The target is a SPOR domain-containing protein from Limnohabitans sp. Bal53, shown here as a sequence that may be only one domain of it: MDSVAPAVSADPSRFDYPDDGRRRVIQVGVFVENSQARSLRQRLLRNGIATLVNVATVQGERSIRIRVGPFTKAAELQSKIDEIKAMGLDARVLTY

The starting binder is a nanobody, numbered sequentially along the chain shown rather than by an antibody scheme: QVQLQESGGGLVQPGGSLRLSCSASGSLASMSEVGWYRQALGKQRELVANIDSDGKTNYIDSVKGRFTISRDNAKNMVYLQMNSLKPEDTAVYFCNAERINSRNFGSSPMYWGQGTQVTVSS

Backbone model:
């Protein structure tokens, strides 16, 4: 949820996503591609949360970007945000 | 710590072009992803385009074919070429960079510029 840290406008402290037909994904993070990142993905899967991943190389170090989605329904998005945060993970929403 | 500063915004007529630039005070080559977001008045900040460390680009549907993102790591610059501008492109445009989170928990470090206004009006 992008409601506090990167906002430059007067965003509210609580945010309801609209049912506007736009696709949204939740970004969990960009991590070093190692056994800890693989374990994180397995933990998400055990909690019923499928992931979308992108692997890239940053100055010789492999990275894995972990996202969840896409969502077009606000209720499903919000429910998944809550599940991910309850696991102690970041849940930054990107709108396409 | 990386500081980002945007430039190149302005007022243009529909169909016009602008080129946004973003200068970084640190190494962009060390970032996993750099990109541009925009925020229209009263709306949420949304992705416009990004480019990862391997040069793979991604664009939101509404700007595909009109906008081109590029990066010049040697100059620590990120650019957004915006062609065929429409009134709905009116927004504050923000440069963004994201670093790998080496701890595998918490948030990946992200850096934002202060934004540059783009206004498309006839």
């Amino acid at each position: 949820m992008d409601s506090v840290a990167p906002a430059v406008s007067a965003d509210p402290s609580r945010f309801d996503y609209p049912d506007d037909g736009r696709r949204r994904v939740i970004q969990v993070g960009v991590f070093v591609e190692n056994s800890q990142a693989r374990s994180l993905r397995q933990r998400l899967l055990r909690n019923g949360i499928a992931t979308l991943v992108n692997v890239a190389t940053v100055q010789g170090e492999r990275s894995i970007r972990i996202r969840v989605g896409p969502f077009t329904k606000a209720a499903e998005l919000q429910s998944k945000i809550d599940e991910i945060k309850a696991m102690g993970l970041d849940a930054r929403v990107l709108t396409y | 710590q990386v500081q980002l500063q945007e430039s190149g915004g302005g007022l243009v007529q529909p169909g016009g072009s602008l080129r946004l630039s973003c200068s970084a005070s640190g190494s962009l080559a060390s970032m996993s992803e750099v990109g541009w977001y925009r925020q229209a008045l009263g709306k949420q900040r949304e992705l416009v385009a990004n480019i990862d460390s391997d040069g793979k680009t991604n664009y939101i549907d509404s700007v595909k074919g009109r906008f081109t993102i590029s990066r010049d790591n040697a100059k620590n610059m990120v650019y957004l070429q915006m062609n065929s501008l429409k009134p709905e492109d009116t927004a504050v445009y923000f440069c963004n960079a994201e670093r790998i989170n080496s701890r595998n928990f918490g948030s990946s470090p992200m850096y934002w510029g202060q934004g540059t206004q783009v206004t498309v009006s006839s």

Both the interfaces and the changes in binding described here came from a computational model scoring predicted complexes; none was measured.

## Candidate 1: arginine in place of Ser108

Ser108 sits in CDR3 of the binder. In the starting design, its side chain made a hydrogen bond to the backbone of the target's Val30. The substitution exchanged this small polar residue for a long, positively charged one.

Once arginine replaced Ser108, the interaction with the target was predicted to be severely undermined, and the starting design remained the running best. The model gave no reliable placement for Arg108, so its contacts cannot be read. The much larger side chain may have been hard to accommodate where serine had fitted.

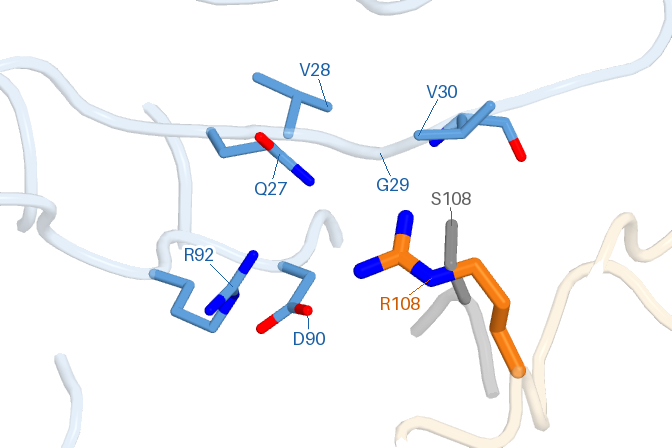
Arginine (orange) in place of Ser108 (gray), laid onto the earlier design's pose, with target residues including Val30, Asp90 and Arg92 in blue. Each close-up shows one of several predicted models, with close polar atoms joined by dashes; the text goes by what most predictions agree on, which may be fewer bonds.

## Candidate 2: tyrosine in place of Glu98

Glu98, also in CDR3, formed a salt bridge with the target's Arg92 and a hydrogen bond to Gln27. Tyrosine is larger and aromatic, and it carries no negative charge.

Here tyrosine in place of Glu98 was predicted to lower binding by a wide margin. The starting design was kept. No dependable pose emerged for Tyr98, but the loss of the acid that had paired with Arg92 is a likely contributor.

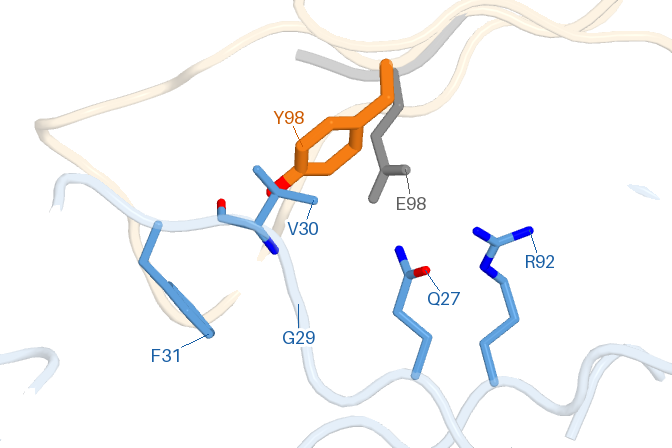
Tyrosine in place of Glu98, laid onto the earlier design's pose, with target residues including Gln27, Val30 and Arg92.

## Candidate 3: threonine in place of Ser53

Ser53 lies in CDR2. Its side chain made a hydrogen bond to the backbone of the target's Thr57, and it packed against Val58. Threonine keeps the hydroxyl group and adds a methyl group.

The model's entry for threonine in place of Ser53 read: binder likely looser than the running best. The starting design therefore stood. Thr53 was modelled with the same hydrogen bond and the same packing, so the listed contacts do not explain the loss.

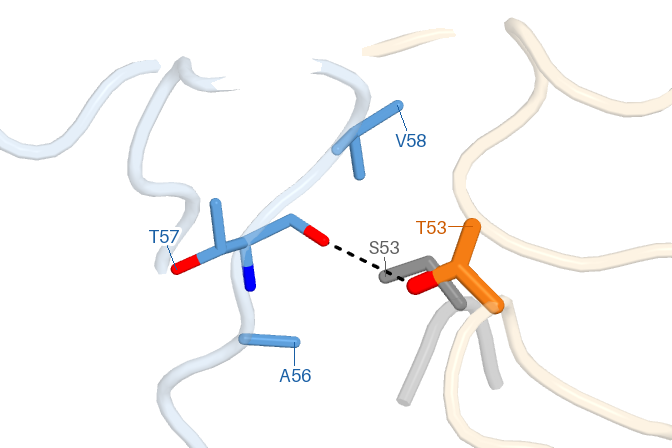
Threonine in place of Ser53, with the target's Ala56, Thr57 and Val58.

## Candidate 4: proline in place of Glu98

This candidate returned to Glu98 in the starting design, with its salt bridge to the target's Arg92 and hydrogen bond to Gln27. Proline is uncharged and makes the backbone more rigid.

As a result of proline in place of Glu98, predicted affinity decreased greatly, and the starting design was retained. Pro98 could not be placed with confidence. As with tyrosine, the substitution removed the negative charge facing Arg92, which probably mattered.

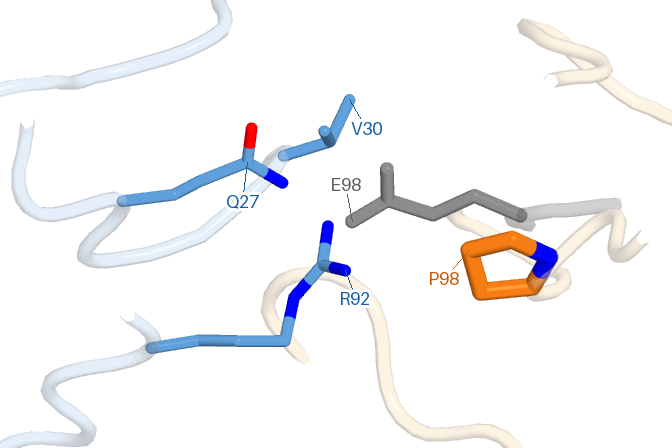
Proline in place of Glu98, laid onto the earlier design's pose, with the target's Gln27, Val30 and Arg92.

## Candidate 5: tryptophan in place of Glu33

Glu33, in CDR1, formed a salt bridge with the target's Arg65. Tryptophan offered a broad aromatic surface in place of that charge.

The predicted annotation for tryptophan in place of Glu33 was strongly affinity-reducing, and the starting design stayed in place. The pose of Trp33 was too uncertain to interpret. A plausible reason for the result is that an uncharged ring cannot replace the salt bridge to Arg65.

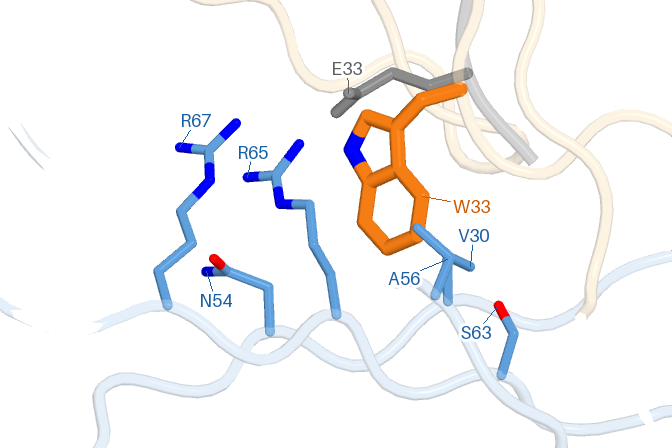
Tryptophan in place of Glu33, with target residues including Asn54, Arg65 and Arg67.

## Candidate 6: tryptophan in place of Met31

Met31 is another CDR1 residue, but it sat at the margin of the interface, with only slight contact with the target's Val58. Tryptophan is bulkier and aromatic.

Once tryptophan replaced Met31, the interaction with the target was predicted to be undermined, and the starting design was not displaced. Trp31 still only grazed Val58, while the binder's Asn58 gained a hydrogen bond to the target's Tyr96. These contacts do not account for the poorer result.

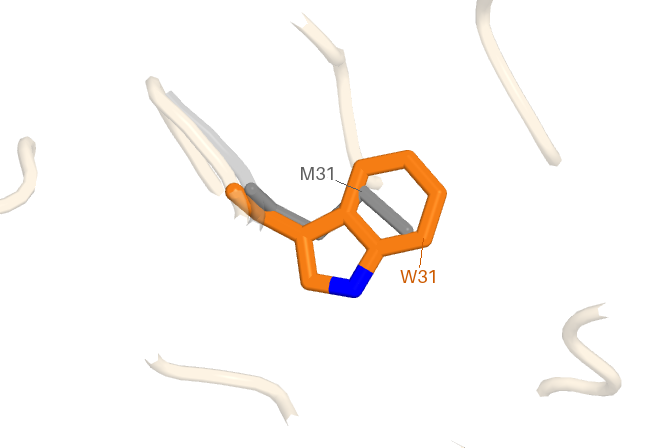
Tryptophan in place of Met31, with no target residue close enough to be drawn.

## Candidate 7: isoleucine in place of Asp52

Asp52, in CDR2, lay near the target's Asn54 and Ala56 but touched them only lightly. Isoleucine replaced its negative charge with a branched hydrocarbon.

Here isoleucine in place of Asp52 was predicted to lower binding sharply, so the starting design remained the running best. The model did not settle on a trustworthy position for Ile52. Losing a charged, polar group beside the polar Asn54 may have been unfavorable.

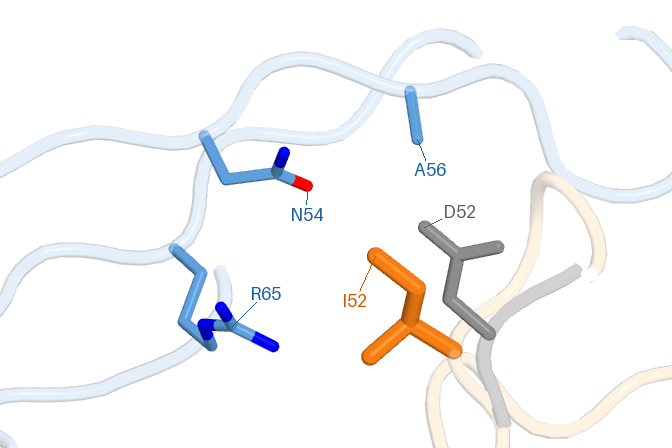
Isoleucine in place of Asp52, with the target's Asn54, Ala56 and Arg65.

## Candidate 8: serine in place of Gly106

Gly106 is in CDR3 and made only marginal contact with the target's Val28 and Asp90. Serine adds a small polar side chain.

The model's entry for serine in place of Gly106 read: binder likely looser than the running best. The starting design was carried on unchanged. Ser106 came only marginally near Phe31 instead. The contacts offer little explanation, although glycine permits backbone shapes that serine does not, and that freedom may have been useful.

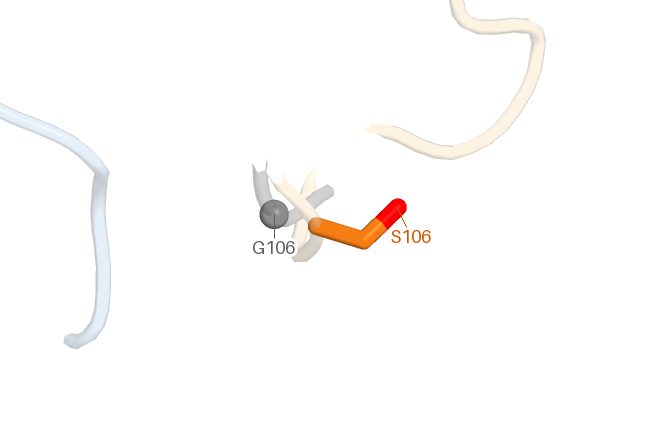
Serine in place of Gly106, with no target residue close enough to be drawn.

## Candidate 9: phenylalanine in place of Ser108

At Ser108, whose side chain was hydrogen-bonded to the backbone of the target's Val30, this candidate introduced a large, nonpolar aromatic ring.

As a result of phenylalanine in place of Ser108, predicted affinity decreased greatly, and the starting design was kept. Phe108 had no clearly resolved pose. Phenylalanine cannot make the serine's side-chain hydrogen bond, and its size may also have been a burden.

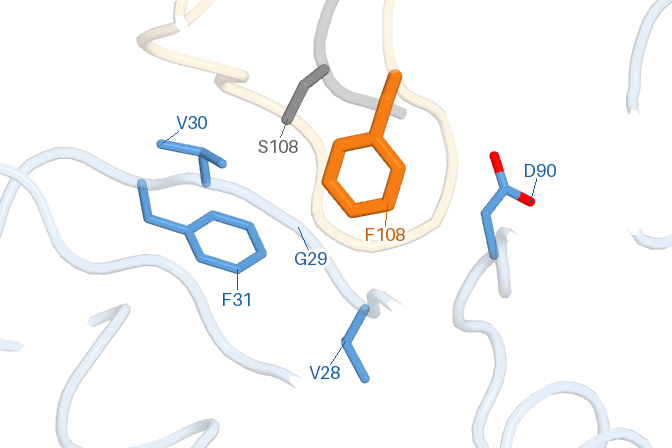
Phenylalanine in place of Ser108, with target residues including Val30, Phe31 and Asp90.

## Candidate 10: proline in place of Asp52

Asp52, still lightly touching the target's Asn54 and Ala56 in the starting design, was next exchanged for proline, which is uncharged and rigid.

The predicted annotation for proline in place of Asp52 was affinity-reducing, and the starting design held its place. Pro52 lay close to Arg65 with little real contact. Elsewhere, Ser32 packed against Val30 and Glu33 formed a salt bridge with Arg67, but Ser53 lost its hydrogen bond to the backbone of Thr57. Loss of the aspartate's charge, common to both substitutions here, may have contributed.

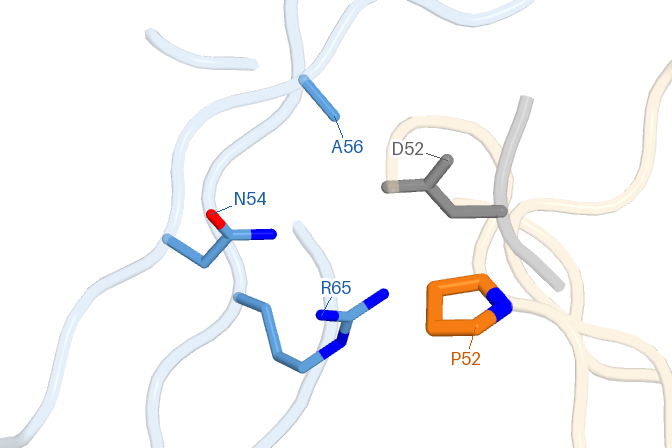
Proline in place of Asp52, with the target's Asn54, Ala56 and Arg65.

## Candidate 11: asparagine in place of Ser107

Ser107, in CDR3, made a hydrogen bond to the target's Asp90. Asparagine is also polar and uncharged, but longer.

Once asparagine replaced Ser107, the interaction was predicted to be preserved much as in the running best, which was still the starting design. Asn107 hydrogen-bonded to Asp90, to Gln27 and to the backbone of Gln27 and Val28, and it packed against Arg92. Glu33 also gained a salt bridge with Arg67. Against this, Asn101 lost its packing on Phe31, and Ser108 lost its hydrogen bond to the backbone of Val30. The gains and losses may have roughly offset one another.

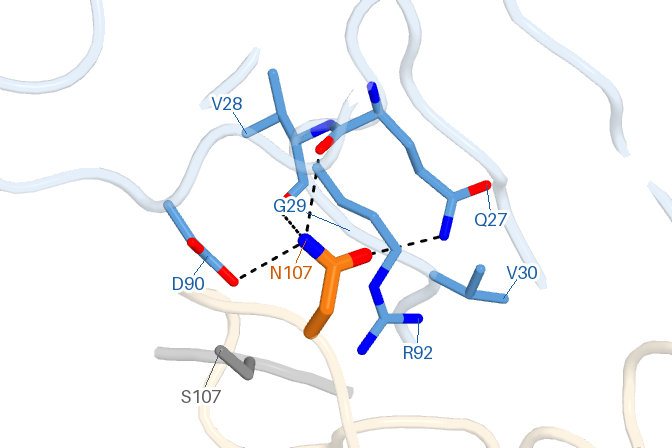
Asparagine in place of Ser107, with target residues including Gln27, Val28, Asp90 and Arg92.

## Candidate 12: arginine in place of Ser102

Ser102, in CDR3, made only slight contact with the target's Val32. Arginine brought length and a positive charge.

Here arginine in place of Ser102 was predicted to raise binding by a large margin, and the candidate became the running best. Arg102 packed against Val32 and formed a salt bridge with the target's Glu61. Asp54 also gained a hydrogen bond to the backbone of Thr57. The likely reason is the new pairing of opposite charges at a position that had contributed little.

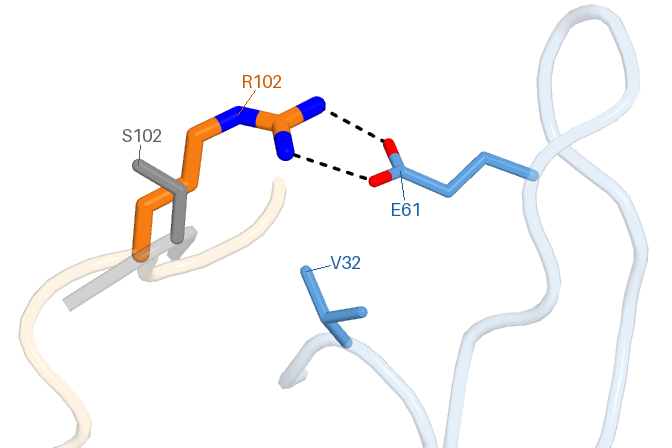
Arginine in place of Ser102, with the target's Val32 and Glu61.

## Candidate 13: arginine in place of Ser108, with Arg102 present

The first substitution was repeated in the new background. Ser108 still made its hydrogen bond to the backbone of the target's Val30.

The model's entry for arginine in place of Ser108 read: binder likely much looser than the running best. The Arg102 design was retained. This time Arg108 was placed, in a salt bridge with Asp90 but close to the like charge of Arg92. Ile100 no longer packed against Val30, and the hydrogen bonds from Asn104 to Gln36 and from Ser107 to Asp90 were gone. Repulsion from Arg92, together with these losses, may have outweighed the new salt bridge.

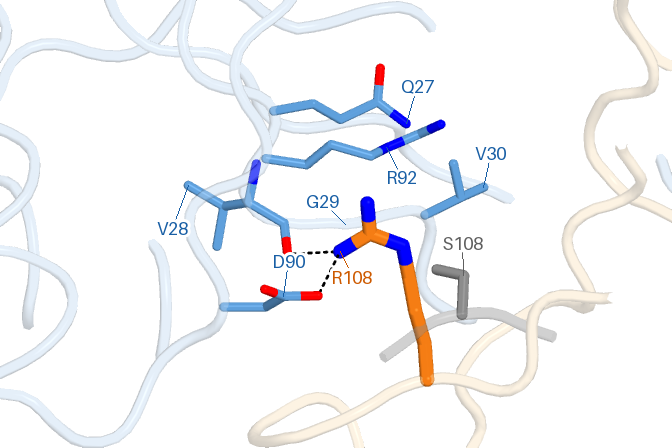
Arginine in place of Ser108 in the Arg102 background, with target residues including Val30, Asp90 and Arg92.

## Candidate 14: serine in place of Gly106, with Arg102 present

Gly106 now lay lightly against the target's Val28, Gly88 and Asp90. The same small polar side chain was introduced again.

As a result of serine in place of Gly106, predicted affinity decreased greatly, leaving the Arg102 design as the running best. Ser106 kept no lasting contact with the target, and Asn104 lost its hydrogen bond to Gln36. A need for glycine's backbone freedom would fit both trials of this substitution, but the contacts do not establish it.

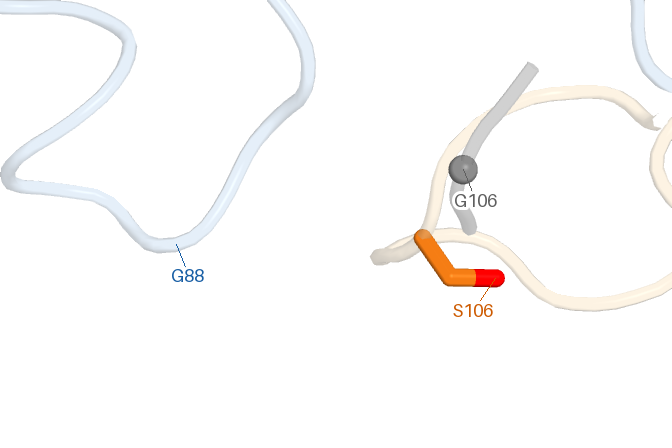
Serine in place of Gly106 in the Arg102 background, with the target's Gly88.

## Candidate 15: alanine in place of Ile100

Ile100, in CDR3, packed against the target's Val30, Phe31, Val32, Val58 and Ser63. Alanine is still nonpolar but much smaller.

The predicted annotation for alanine in place of Ile100 was affinity-enhancing, and the design with Arg102 and Ala100 became the running best. Ala100 kept its packing on Val30, Phe31 and Val32 but gave up Val58 and Ser63. Asp52 now packed against Ala56, Lys56 hydrogen-bonded to the backbone of Val55, and Glu98 packed against Val30, while Asn104 lost its hydrogen bond to Gln36. The smaller side chain may have let neighboring residues fit more closely.

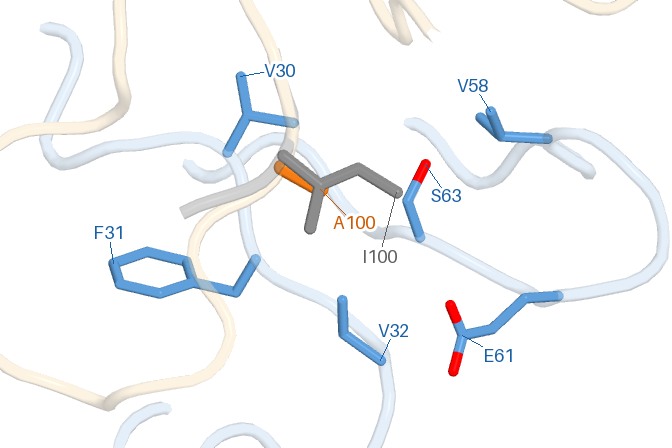
Alanine in place of Ile100, with target residues including Val30, Phe31, Val32 and Val58.

## Candidate 16: arginine in place of Ser108, with Arg102 and Ala100 present

The Ser108 substitution was made once more, now beside Ala100. The serine was again hydrogen-bonded to the backbone of the target's Val30.

Once arginine replaced Ser108, the interaction was predicted to be preserved at about the level of the running best, which was left unchanged. Arg108 formed a salt bridge with Asp90 and packed against both Asp90 and Arg92, again near the latter's like charge, while Ser107 lost its hydrogen bond to Asp90. The smaller residue at 100 may have made arginine easier to accommodate, with attraction and repulsion roughly in balance.

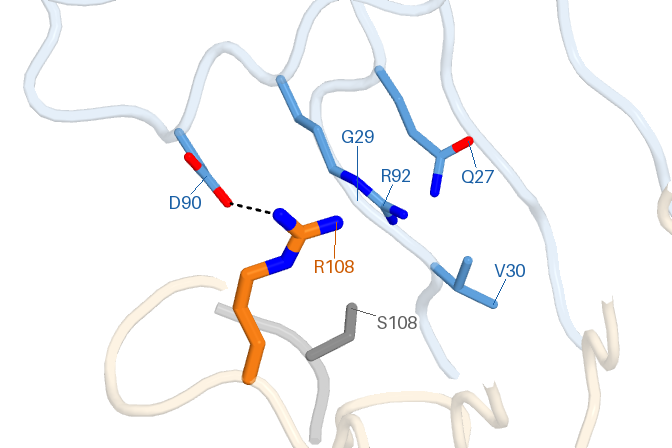
Arginine in place of Ser108 in the Arg102 and Ala100 background, with target residues including Val30, Asp90 and Arg92.

## Candidate 17: glutamate in place of Met110

Met110, near the end of CDR3, packed against the target's Arg92. Glutamate offered that arginine an opposite charge.

Here glutamate in place of Met110 was predicted to lower binding, so the design with Arg102 and Ala100 was kept. Glu110 did form a salt bridge with Arg92, but Leu47 lost its packing on Tyr96. Since Glu98 already supplied an acid to Arg92, a second one may have added too little to repay the lost nonpolar contact.

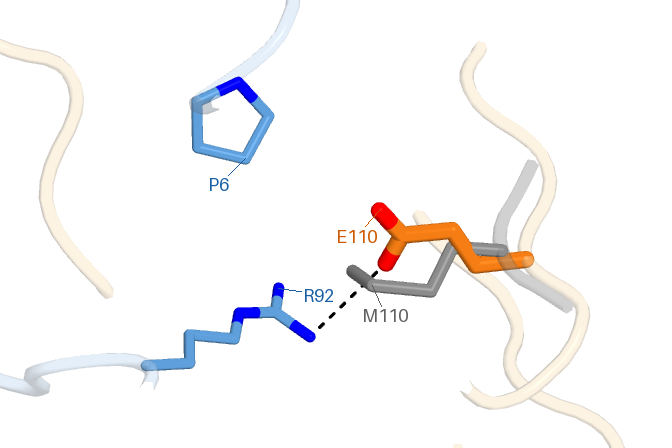
Glutamate in place of Met110, with the target's Pro6 and Arg92.

## Candidate 18: aspartate in place of Asn58

Asn58, in CDR2, hydrogen-bonded to the target's Tyr96 and packed against it. Aspartate is almost the same size but negatively charged.

The model's entry for aspartate in place of Asn58 read: binder likely tighter than the running best. The candidate took over that role, carrying Arg102, Ala100 and Asp58. Asp58 kept both contacts with Tyr96 and added a salt bridge with Arg67. That added charge pairing, at little cost in shape, is the probable reason.

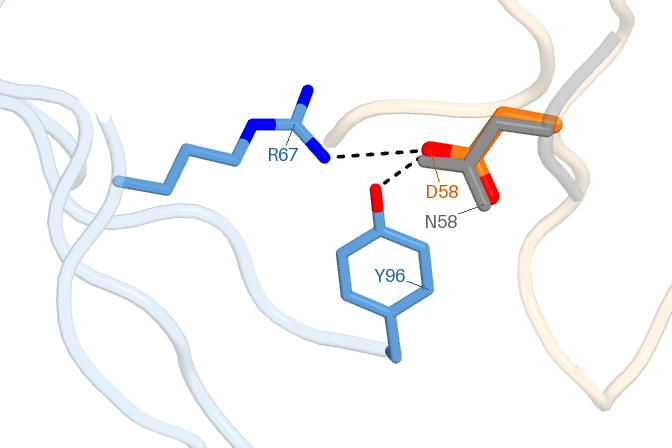
Aspartate in place of Asn58, with the target's Arg67 and Tyr96.

## Candidate 19: tyrosine in place of Ser107

Ser107 again held its hydrogen bond to the target's Asp90. Tyrosine replaced it with a large aromatic side chain that also bears a hydroxyl group.

As a result of tyrosine in place of Ser107, predicted affinity held at about the same level, and the running best was not replaced. Tyr107 packed against Asp90 in place of the hydrogen bond, and Asn104 lost its hydrogen bond to the backbone of Gln36. The new packing may have compensated for the lost polar contacts.

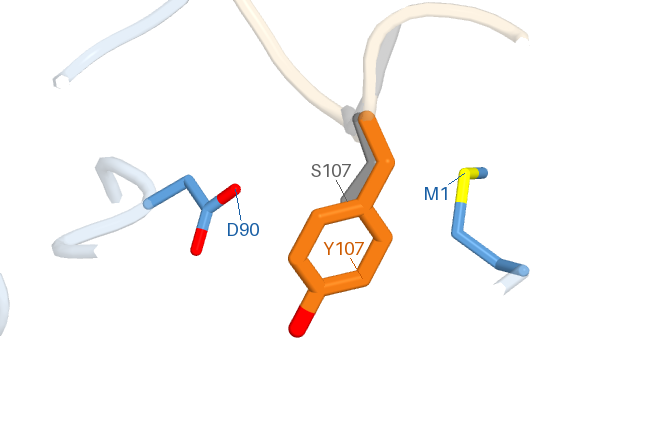
Tyrosine in place of Ser107, with the target's Met1 and Asp90.

## The overall best

The best design overall carried arginine at 102, alanine at 100 and aspartate at 58, and was predicted to bind far better than the starting design: QVQLQESGGGLVQPGGSLRLSCSASGSLASMSEVGWYRQALGKQRELVANIDSDGKTDYIDSVKGRFTISRDNAKNMVYLQMNSLKPEDTAVYFCNAERANRRNFGSSPMYWGQGTQVTVSS

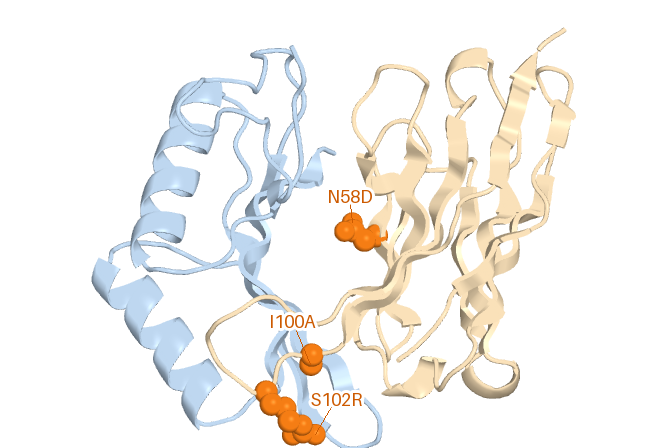
The whole final complex, with the target in pale blue, the binder in pale orange, and the side chains that differ from the start as orange spheres.

## What this target wants from a binder

The predictions favor charge complementarity above all. The target presents several arginines, and the binder meets them with acids: Glu33 at Arg65, Glu98 at Arg92 and Asp58 at Arg67. Both uncharged replacements tried at 98 were predicted to be very costly, as was the one tried at 33. The target's Glu61 calls for the opposite, a long basic side chain, which Arg102 supplies.

An acid near an arginine is not enough by itself, however. Glutamate at 110 gained a salt bridge and still fared worse, so the predictions favor keeping methionine there.

Along the target's Val30, Phe31 and Val32, position 100 favors a compact nonpolar side chain: alanine was preferred to isoleucine, though only these two were compared. In CDR2, Asp52 and Ser53 are best left alone, since every replacement tried was predicted to weaken binding, even threonine with its unchanged contacts. The same caution applies to Met31 and Gly106, where the reasons remain unclear.

Position 108 favors a small polar residue. Phenylalanine was predicted to be very unfavorable, and arginine was too until alanine occupied 100, after which it was merely neutral. Position 107 is more forgiving: asparagine and tyrosine both roughly matched serine, each in a different background.

What to avoid, then, is removing an acid that faces an arginine, placing bulk at 108 without regard to its neighbors, and judging a substitution by one new contact while overlooking those lost elsewhere.